# Tuning a minibinder against a dioxygenase ferredoxin subunit

The target was the 3-phenylpropionate/trans-cinnamate dioxygenase ferredoxin subunit from Paraburkholderia.

Target sequence: MSAATQTAHVICADADVAEGERKLAFVGGRSVVVFRIEGQLHAIENSCPHNGASLASGCLQGRVLSCPAHGLRFDLGTGRSLTGGQLCVKLLPTRVIDGQISLATA

Starting binder sequence: GKLYLIPLTLRDANGNTYTIEVIHYFDDSPEEKAALKKAIAKEIEKKLGKKLKAKLTEVQVPTGNPYVEVLAKFGKQYYFARANAEEVQ

A model of the two together, with the target as the first chain:
């Protein structure tokens, strides 16, 4: 076991993401953004399902994230578009282990 | 290590874009990653006419191909860019 293997799914320290803040990470070959909203962590794949544009700089209103490219709005609790259709952002379950936020593994 | 051109197009929450170019040596060491992050931060500050209040949230340089993702914060506004670095002859 190497340190790189143990950290492969670690996003960042829990303390690095204050309420209302977000953190970008490259984890398991994926671009990931984690948000803390009302005490809860929400991690997503950093790709708008419409065209692959980044969601990372998008505006948050409560739990609703707007894609900067096209303005599509997504509920980070469910991953679904608020404007209808079948579009979903990829939600990534997380756990906090020893002060570190990690992608949940089976 | 090699010299790379990194063409970054930052996008803010409203979809506005800001293009910078960073030319920097890189050899995938922790020291060169830190130096690259600083170089990127300086170019962003120059382009936006602002000083970063928080450090760059993340710069990713995956093994095999210098690939960069940047999330920068000024006040309450975020800016994001991604690019593959291009080797300079």
């Amino acid at each position: 076991m190497s340190a790189a293997t143990q950290t492969a799914h670690v996003i960042c320290a829990d303390a690095d993401v204050a309420e209302g803040e977000r953190k970008l990470a490259f984890v398991g070959g994926r671009s990931v953004v984690v948000f803390r909203i009302e005490g809860q962590l929400h991690a997503i794949e950093n790709s708008c399902p419409h065209n692959g544009a980044s969601l990372a700089s998008g505006c948050l209103q409560g739990r609703v994230l707007s894609c900067p490219a096209h303005g599509l709005r997504f509920d980070l609790g469910t991953g679904r578009s608020l404007t209808g259709g079948q579009l979903c952002v990829k939600l990534l379950p997380t756990r906090v282990i020893d002060g570190q936020i990690s992608l949940a593994t089976a | 290590g090699k010299l790379y051109l990194i063409p970054l197009t930052l996008r803010d929450a409203n979809g506005n874009t800001y293009t910078i170019e960073v030319i920097h040596y890189f050899d995938d060491s922790p020291e060169e990653k830190a130096a690259l992050k600083k170089a990127i931060a300086k170019e962003i500050e120059k382009k936006l006419g602002k000083k970063l209040k928080a450090k760059l949230t993340e710069v990713q340089v995956p093994t095999g191909n210098p690939y960069v993702e940047v999330l920068a914060k000024f006040g309450k506004q975020y800016y994001f860019a991604r690019a593959n670095a291009e080797e300079v002859q």

All structures and effects on binding described here were computed, and none was measured.

## Round 1: T63I

T63I improved predicted binding over the starting design. The binder's loop residue Thr63 had no stable contact, while the greasier isoleucine just reached target Phe26. Nearby, binder Gln60 gained a hydrogen bond to the target's Arg22 backbone and contact with Lys23, and binder Pro62 settled against Leu24. The binder gave up Lys73's salt bridge to Glu21 and Arg82's hydrogen bond to the Asn46 backbone. The benefit may therefore have come from reseating this stretch of chain. T63I was carried forward.

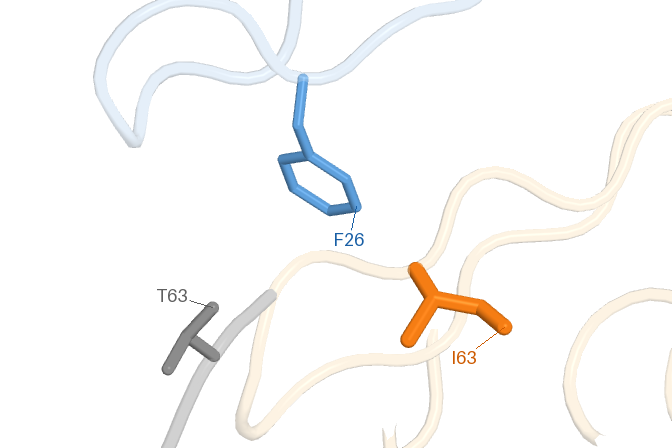
T63I near target Phe26, with the old binder laid onto the new pose, the old side chain gray, the new one orange and target residues blue. The close-ups each come from a single predicted structure, whose polar contacts are dashed; a bond that most other predictions lack is treated as absent in the text.

## Round 2: D12T, E69L, Y78F

D12T, E69L and Y78F were predicted to weaken binding greatly, and were dropped. The variant could not be placed reliably on the target. Binder Glu69, on the fourth strand, had lain against target Phe26 and hydrogen-bonded to Ser31, a bond leucine cannot make. That was a plausible cause, though changes to Asp12, at the interface's edge, and Tyr78, against target Arg22 and Ser57, could also have mattered.

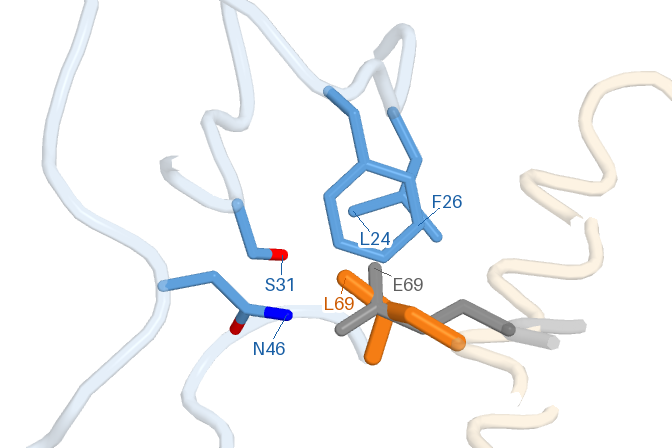
E69L, laid onto the earlier pose, with target Leu24, Phe26, Ser31 and Asn46.

## Round 3: D12G, I63L, F80Q

With D12G, I63L and F80Q, the binder ranked below the best design so far in predicted binding. Binder positions 12 and 63 stayed peripheral. On the fifth strand, Phe80 had covered target Leu24, Ser54 and Ala56, whereas polar glutamine met only Ser54 and Ser57. Binder Gly15 also lost its backbone hydrogen bond with target Pro68. Despite new contacts from binder Arg11 and Glu69, these losses probably dominated, and nothing was kept.

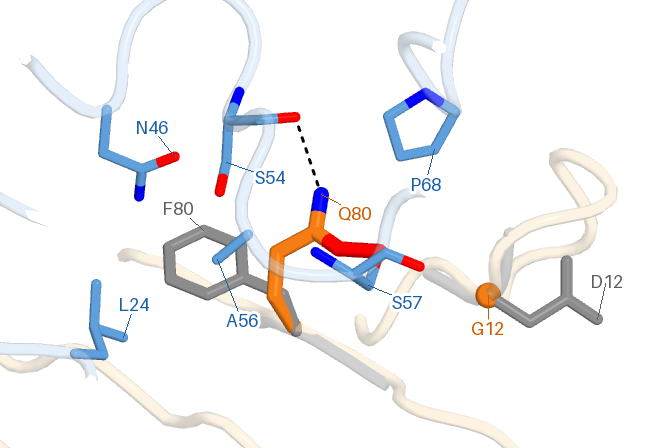
F80Q and D12G with target Leu24, Ser54, Ala56, Ser57 and Pro68.

## Round 4: R11Y, E69T, F80Y

When R11Y, E69T and F80Y were introduced, modelled binding weakened sharply. Binder Tyr11 held the backbone hydrogen bond to target Ser57 but lost Pro68. The short Thr69 reached neither Phe26 nor Ser31, while Tyr80 retained phenylalanine's partners. The contacts that binder Gln60 and Pro62 had gained in round 1 vanished, and new salt bridges evidently did not compensate. The set was discarded.

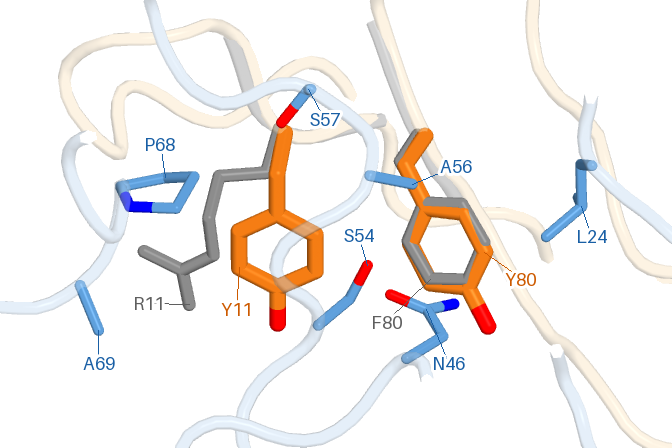
F80Y and R11Y with target Leu24, Ser54, Ala56, Ser57 and Pro68.

## Round 5: Y78W

Y78W lowered predicted binding relative to the best design so far. Like tyrosine, tryptophan on the binder's fifth strand rested against target Arg22 and Ser57. Binder Lys73 recovered its salt bridge, but Gln60 and Pro62 again lost their round 1 gains. The larger ring may have shifted the binder in this setting, and it was not kept.

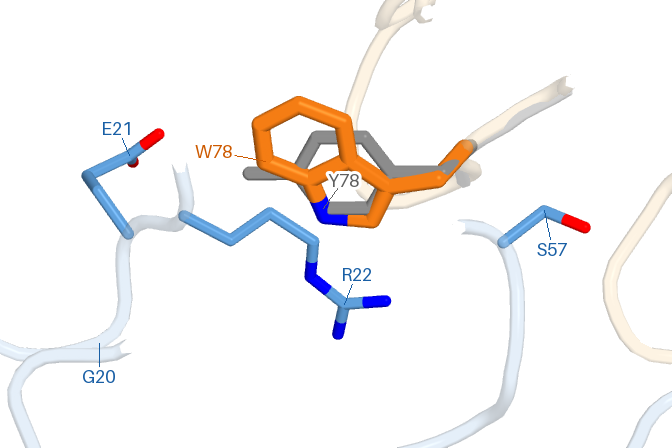
Y78W with target Gly20, Glu21, Arg22 and Ser57.

## Round 6: G15Y, Y67W, Y79T

G15Y, Y67W and Y79T were expected to weaken binding, and were set aside. Binder Trp67 met target Phe26 more fully than tyrosine had, and position 79 remained marginal. However, Tyr15 lost glycine's backbone hydrogen bond with target Pro68, and binder Arg11 left that proline too. Glycine, lacking a side chain, may have allowed a close approach that tyrosine prevented.

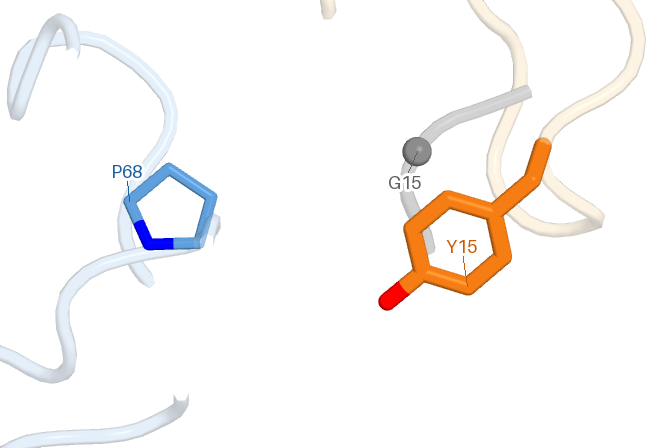
G15Y beside target Pro68, with the old binder laid onto the new pose.

## Round 7: P62V

With P62V, predicted binding ranked alongside the best design so far. In this binder loop, valine covered target Leu24, Ala25 and Phe26 as proline had, although binder Glu69 slipped off Phe26. A compact nonpolar side chain apparently sufficed. Without a gain, Pro62 stayed.

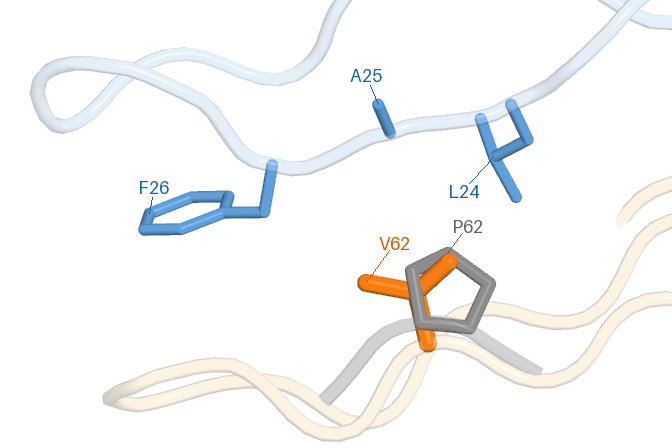
P62V with target Leu24, Ala25 and Phe26.

## Round 8: E58Q

When E58Q was introduced, computed binding stayed about the same. On the binder's third strand, glutamate had grazed target Arg22, and glutamine grazed both Glu21 and Arg22. With the negative charge removed, Glu21 gained a salt bridge from binder Lys73 and a hydrogen bond from Tyr78. These probably added little net benefit, and Glu58 remained.

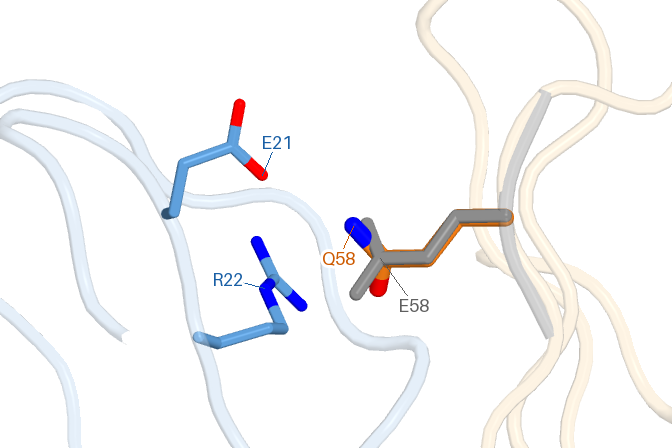
E58Q with target Glu21 and Arg22.

## Round 9: R11Q

R11Q held predicted binding steady and was not adopted. Glutamine on the binder's first strand preserved both the backbone hydrogen bond to target Ser57 and the contact with Pro68. Arginine's charge thus seemed dispensable, provided a flexible side chain still lay against the proline.

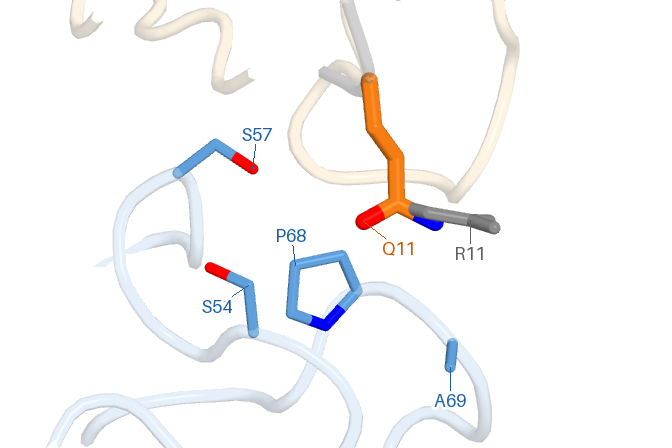
R11Q with target Ser54, Ser57, Pro68 and Ala69.

## Round 10: A13G

A13G was predicted to leave binding essentially unchanged. The binder's loop residue Ala13 had nestled against target Cys59, while glycine only skimmed Ser57, Gly58, Cys59 and Pro68. The methyl group apparently contributed little, but removing it gained nothing, so alanine stayed.

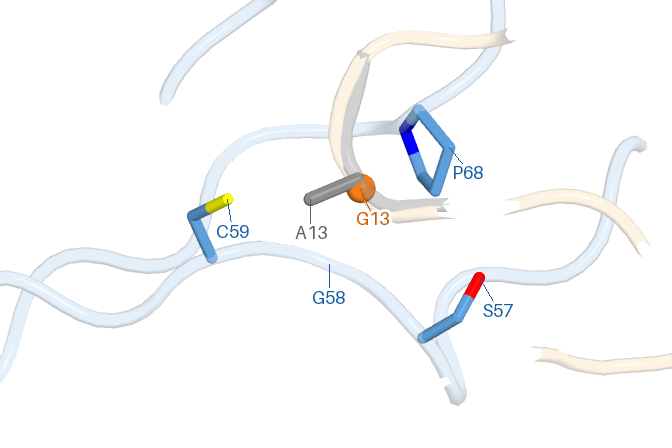
A13G with target Ser57, Gly58, Cys59 and Pro68.

## Round 11: Q60E, E69F, L71R

With Q60E, E69F and L71R, predicted binding fell far below the best design so far, and no dependable complex emerged. Binder Gln60 had hydrogen-bonded to the target backbone at Arg22 and Leu24, but glutamate lacks its amide donor. Phe69 could not bond to Ser31. Arg71 put a charge where the fourth strand's leucine had contacted target Arg22, Leu24 and Ala56. Any of these could have been responsible, and all were dropped.

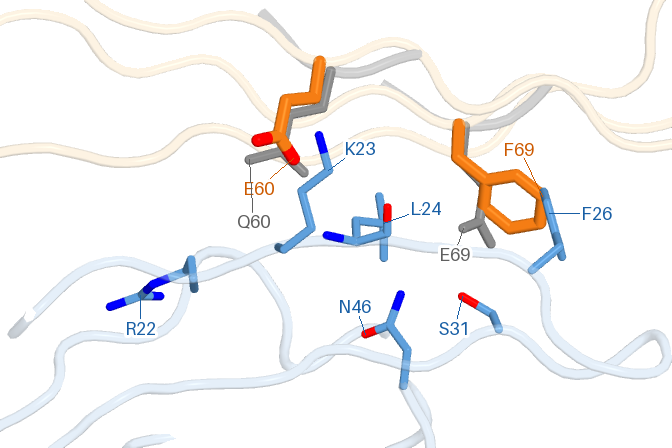
Q60E and E69F, laid onto the earlier pose, with target Arg22, Lys23, Leu24, Phe26 and Ser31.

## Round 12: A13R, V70A, F80E

When A13R, V70A and F80E were introduced, predicted binding dropped steeply, leaving the pose uncertain. A charge replacing binder Phe80 probably suited the nonpolar target residues Leu24 and Ala56 poorly. Arg13 might also have crowded target Cys59, while Val70, hardly in contact, might have supported the binder's fold. None was retained.

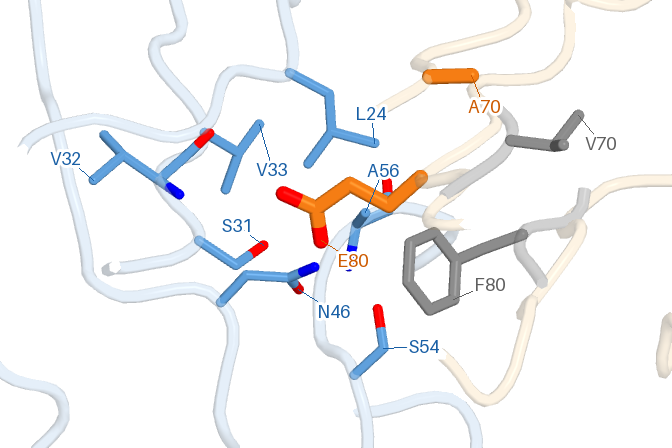
F80E and V70A, laid onto the earlier pose, with target Leu24, Ser31, Asn46, Ser54 and Ala56.

## Round 13: I63V, E69V, Y78E

I63V, E69V and Y78E severely reduced predicted binding, and were rejected. No trustworthy pose was available to explain why. Beyond trimming Ile63, the set removed the binder carboxylate that bonded to target Ser31 and the ring that lay against Arg22 and Ser57, both plausible losses.

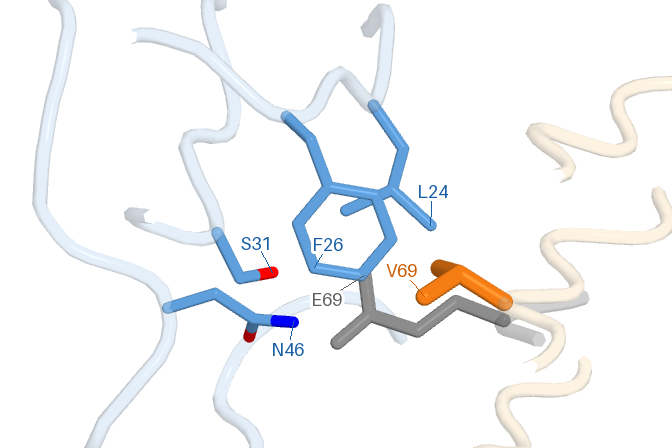
E69V, laid onto the earlier pose, with target Leu24, Phe26, Ser31 and Asn46.

## Round 14: R11N, L71F, Y78D

R11N, L71F and Y78D were expected to weaken binding greatly. The binder's placement was again unresolved, so explanations were tentative. Phenylalanine may have overfilled Leu71's space among target Arg22, Leu24 and Ala56, while the short binder residues Asn11 and Asp78 offered less surface to Pro68 and Arg22, respectively. All were discarded.

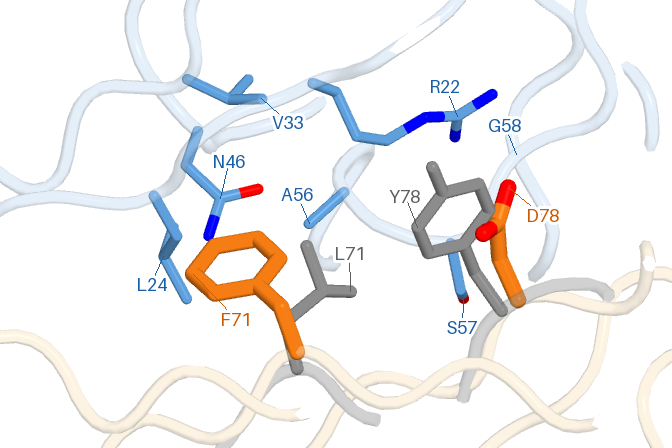
L71F and Y78D, laid onto the earlier pose, with target Arg22, Leu24, Ala56 and Ser57.

## Round 15: R11Y

With R11Y alone, the binder ranked below the best design so far in modelled binding. Tyr11 kept the backbone bond to target Ser57 but lost Pro68, and the return of binder Lys73's salt bridge did not rescue it. Since glutamine had been tolerated, the rigid ring probably fitted poorly. The drop was smaller than in round 4, suggesting that E69T, F80Y or both had added harm there. Arg11 stayed.

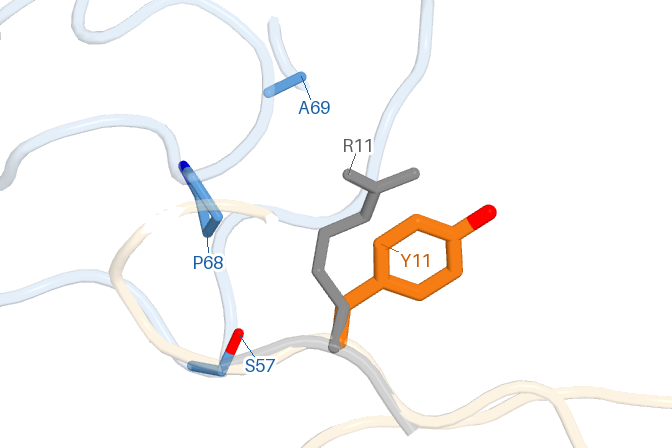
R11Y with target Ser57, Pro68 and Ala69.

## Round 16: Q60H, P62A, Y79F

When Q60H, P62A and Y79F were introduced, computed binding weakened substantially. Binder His60 hydrogen-bonded to target Lys23 but lost glutamine's bonds to the Arg22 and Leu24 backbone. Ala62 kept Phe26 while losing Leu24 and Ala25, and position 79 stayed peripheral. Binder Glu58 also approached the like-charged Glu21. A looser hold on this target strand was the likely cause, and the set was dropped.

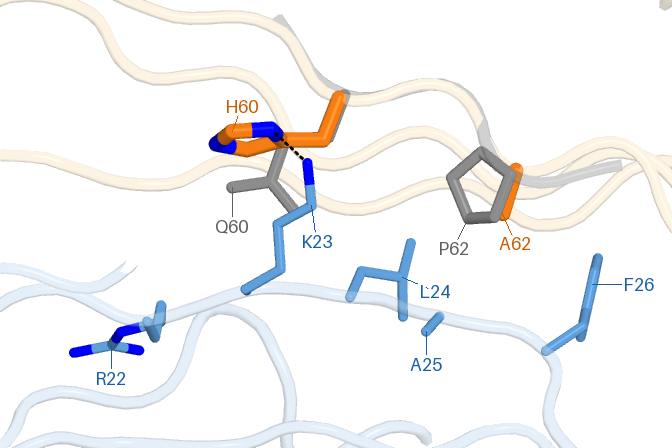
Q60H and P62A with target Arg22, Lys23, Leu24, Ala25 and Phe26.

## Round 17: E69M, L71Y, Y79E

E69M, L71Y and Y79E made predicted binding much worse, with no credible docking arrangement. Binder Met69 lacked the carboxylate for target Ser31, Tyr71 brought extra bulk beside Leu24 and Ala56, and Glu79 replaced a ring that had only brushed Ser57. Their effects could not be separated, and none was kept.

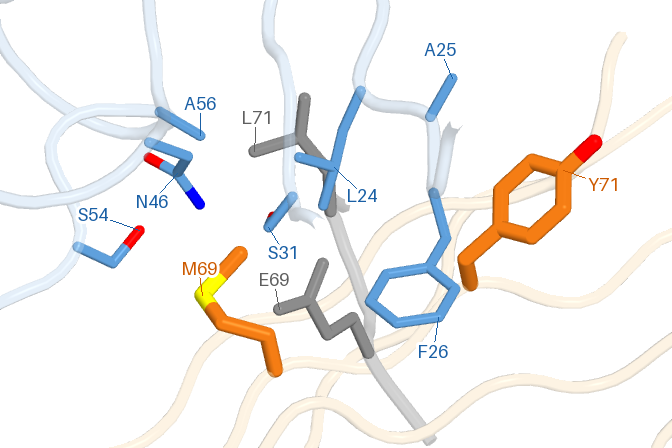
E69M and L71Y, laid onto the earlier pose, with target Leu24, Phe26, Ser31 and Ala56.

## Round 18: G64D, Y67R, Y78W

G64D, Y67R and Y78W were predicted to strengthen binding, and all were carried forward. The binder's Gly64, in a loop, and Tyr67, on the fourth strand, had only grazed target Phe26. Asp64 and Arg67 both lay against it, and the long arginine also donated a hydrogen bond to the target's Gly29 backbone. Trp78 kept Arg22 and Ser57, and this time the contacts of binder Gln60 and Pro62 survived. The gain came despite binder Glu58 nearing target Glu21. Because Y78W alone had lowered predicted binding, the benefit probably depended on one or both of its companions.

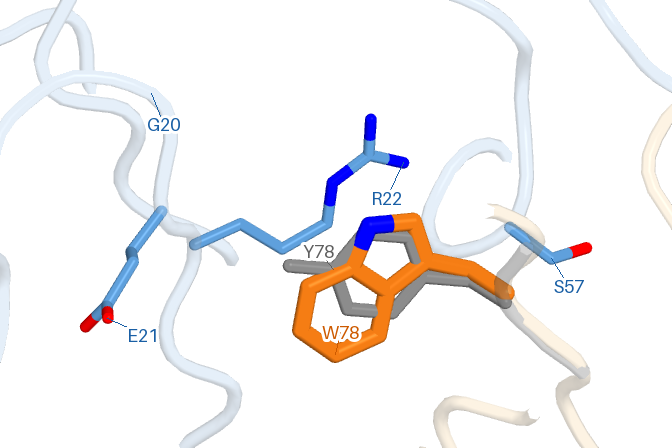
Y78W with target Gly20, Glu21, Arg22 and Ser57.

## Round 19: A13I, N14T, W78M

With A13I, N14T and W78M, predicted binding ranked below the best design so far. Binder Met78 retained tryptophan's partners, but Ile13 only skimmed target Cys59 and Pro68, and Thr14 lost asparagine's faint contact with Pro68. Binder Arg11 and Gly15 lost their backbone hydrogen bonds, and Arg11 left Pro68, although Leu71 gained Ser57. The adjacent beta-branched residues may have distorted the loop. The set was not kept.

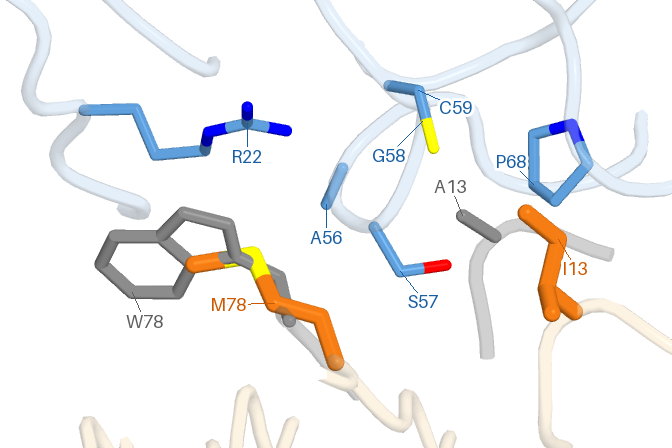
W78M and A13I with target Arg22, Ser57, Cys59 and Pro68.

## The final design

The best design overall came from round 18 and carried T63I, G64D, Y67R and Y78W. Its interface was modelled with confidence, and its predicted binding was far better than the starting design's.

Final binder sequence: GKLYLIPLTLRDANGNTYTIEVIHYFDDSPEEKAALKKAIAKEIEKKLGKKLKAKLTEVQVPIDNPRVEVLAKFGKQWYFARANAEEVQ

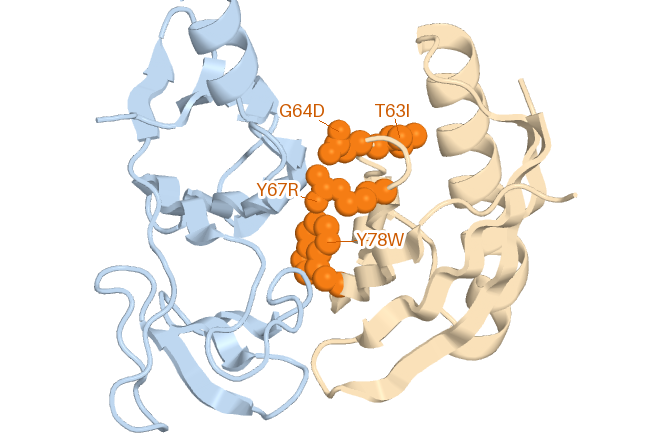
The final complex, with the target pale blue, the binder pale orange and side chains that differ from the start as orange spheres.

## What the predictions favored

Along the target strand from Arg22 to Phe26, the predictions favored glutamine at binder position 60 for backbone hydrogen bonds, and proline or valine at 62 for nonpolar cover. Around target Phe26, they favored Ile63 and the pairing of Asp64 with Arg67, introduced together with Trp78.

At the center, they favored binder Leu71 and Phe80 over target Leu24 and Ala56, Glu69 toward Ser31, and an aromatic ring at 78 against Arg22 and Ser57. Every variant that replaced Glu69, Leu71 or Phe80, or made 78 acidic, was predicted to bind worse, though always with other mutations present.

Near target Ser57, Cys59 and Pro68, the predictions favored arginine or glutamine at binder position 11, alanine or glycine at 13, and glycine at 15. They argued against bulky replacements in this turn, and against trading backbone hydrogen bonds and close packing for a salt bridge to Glu21.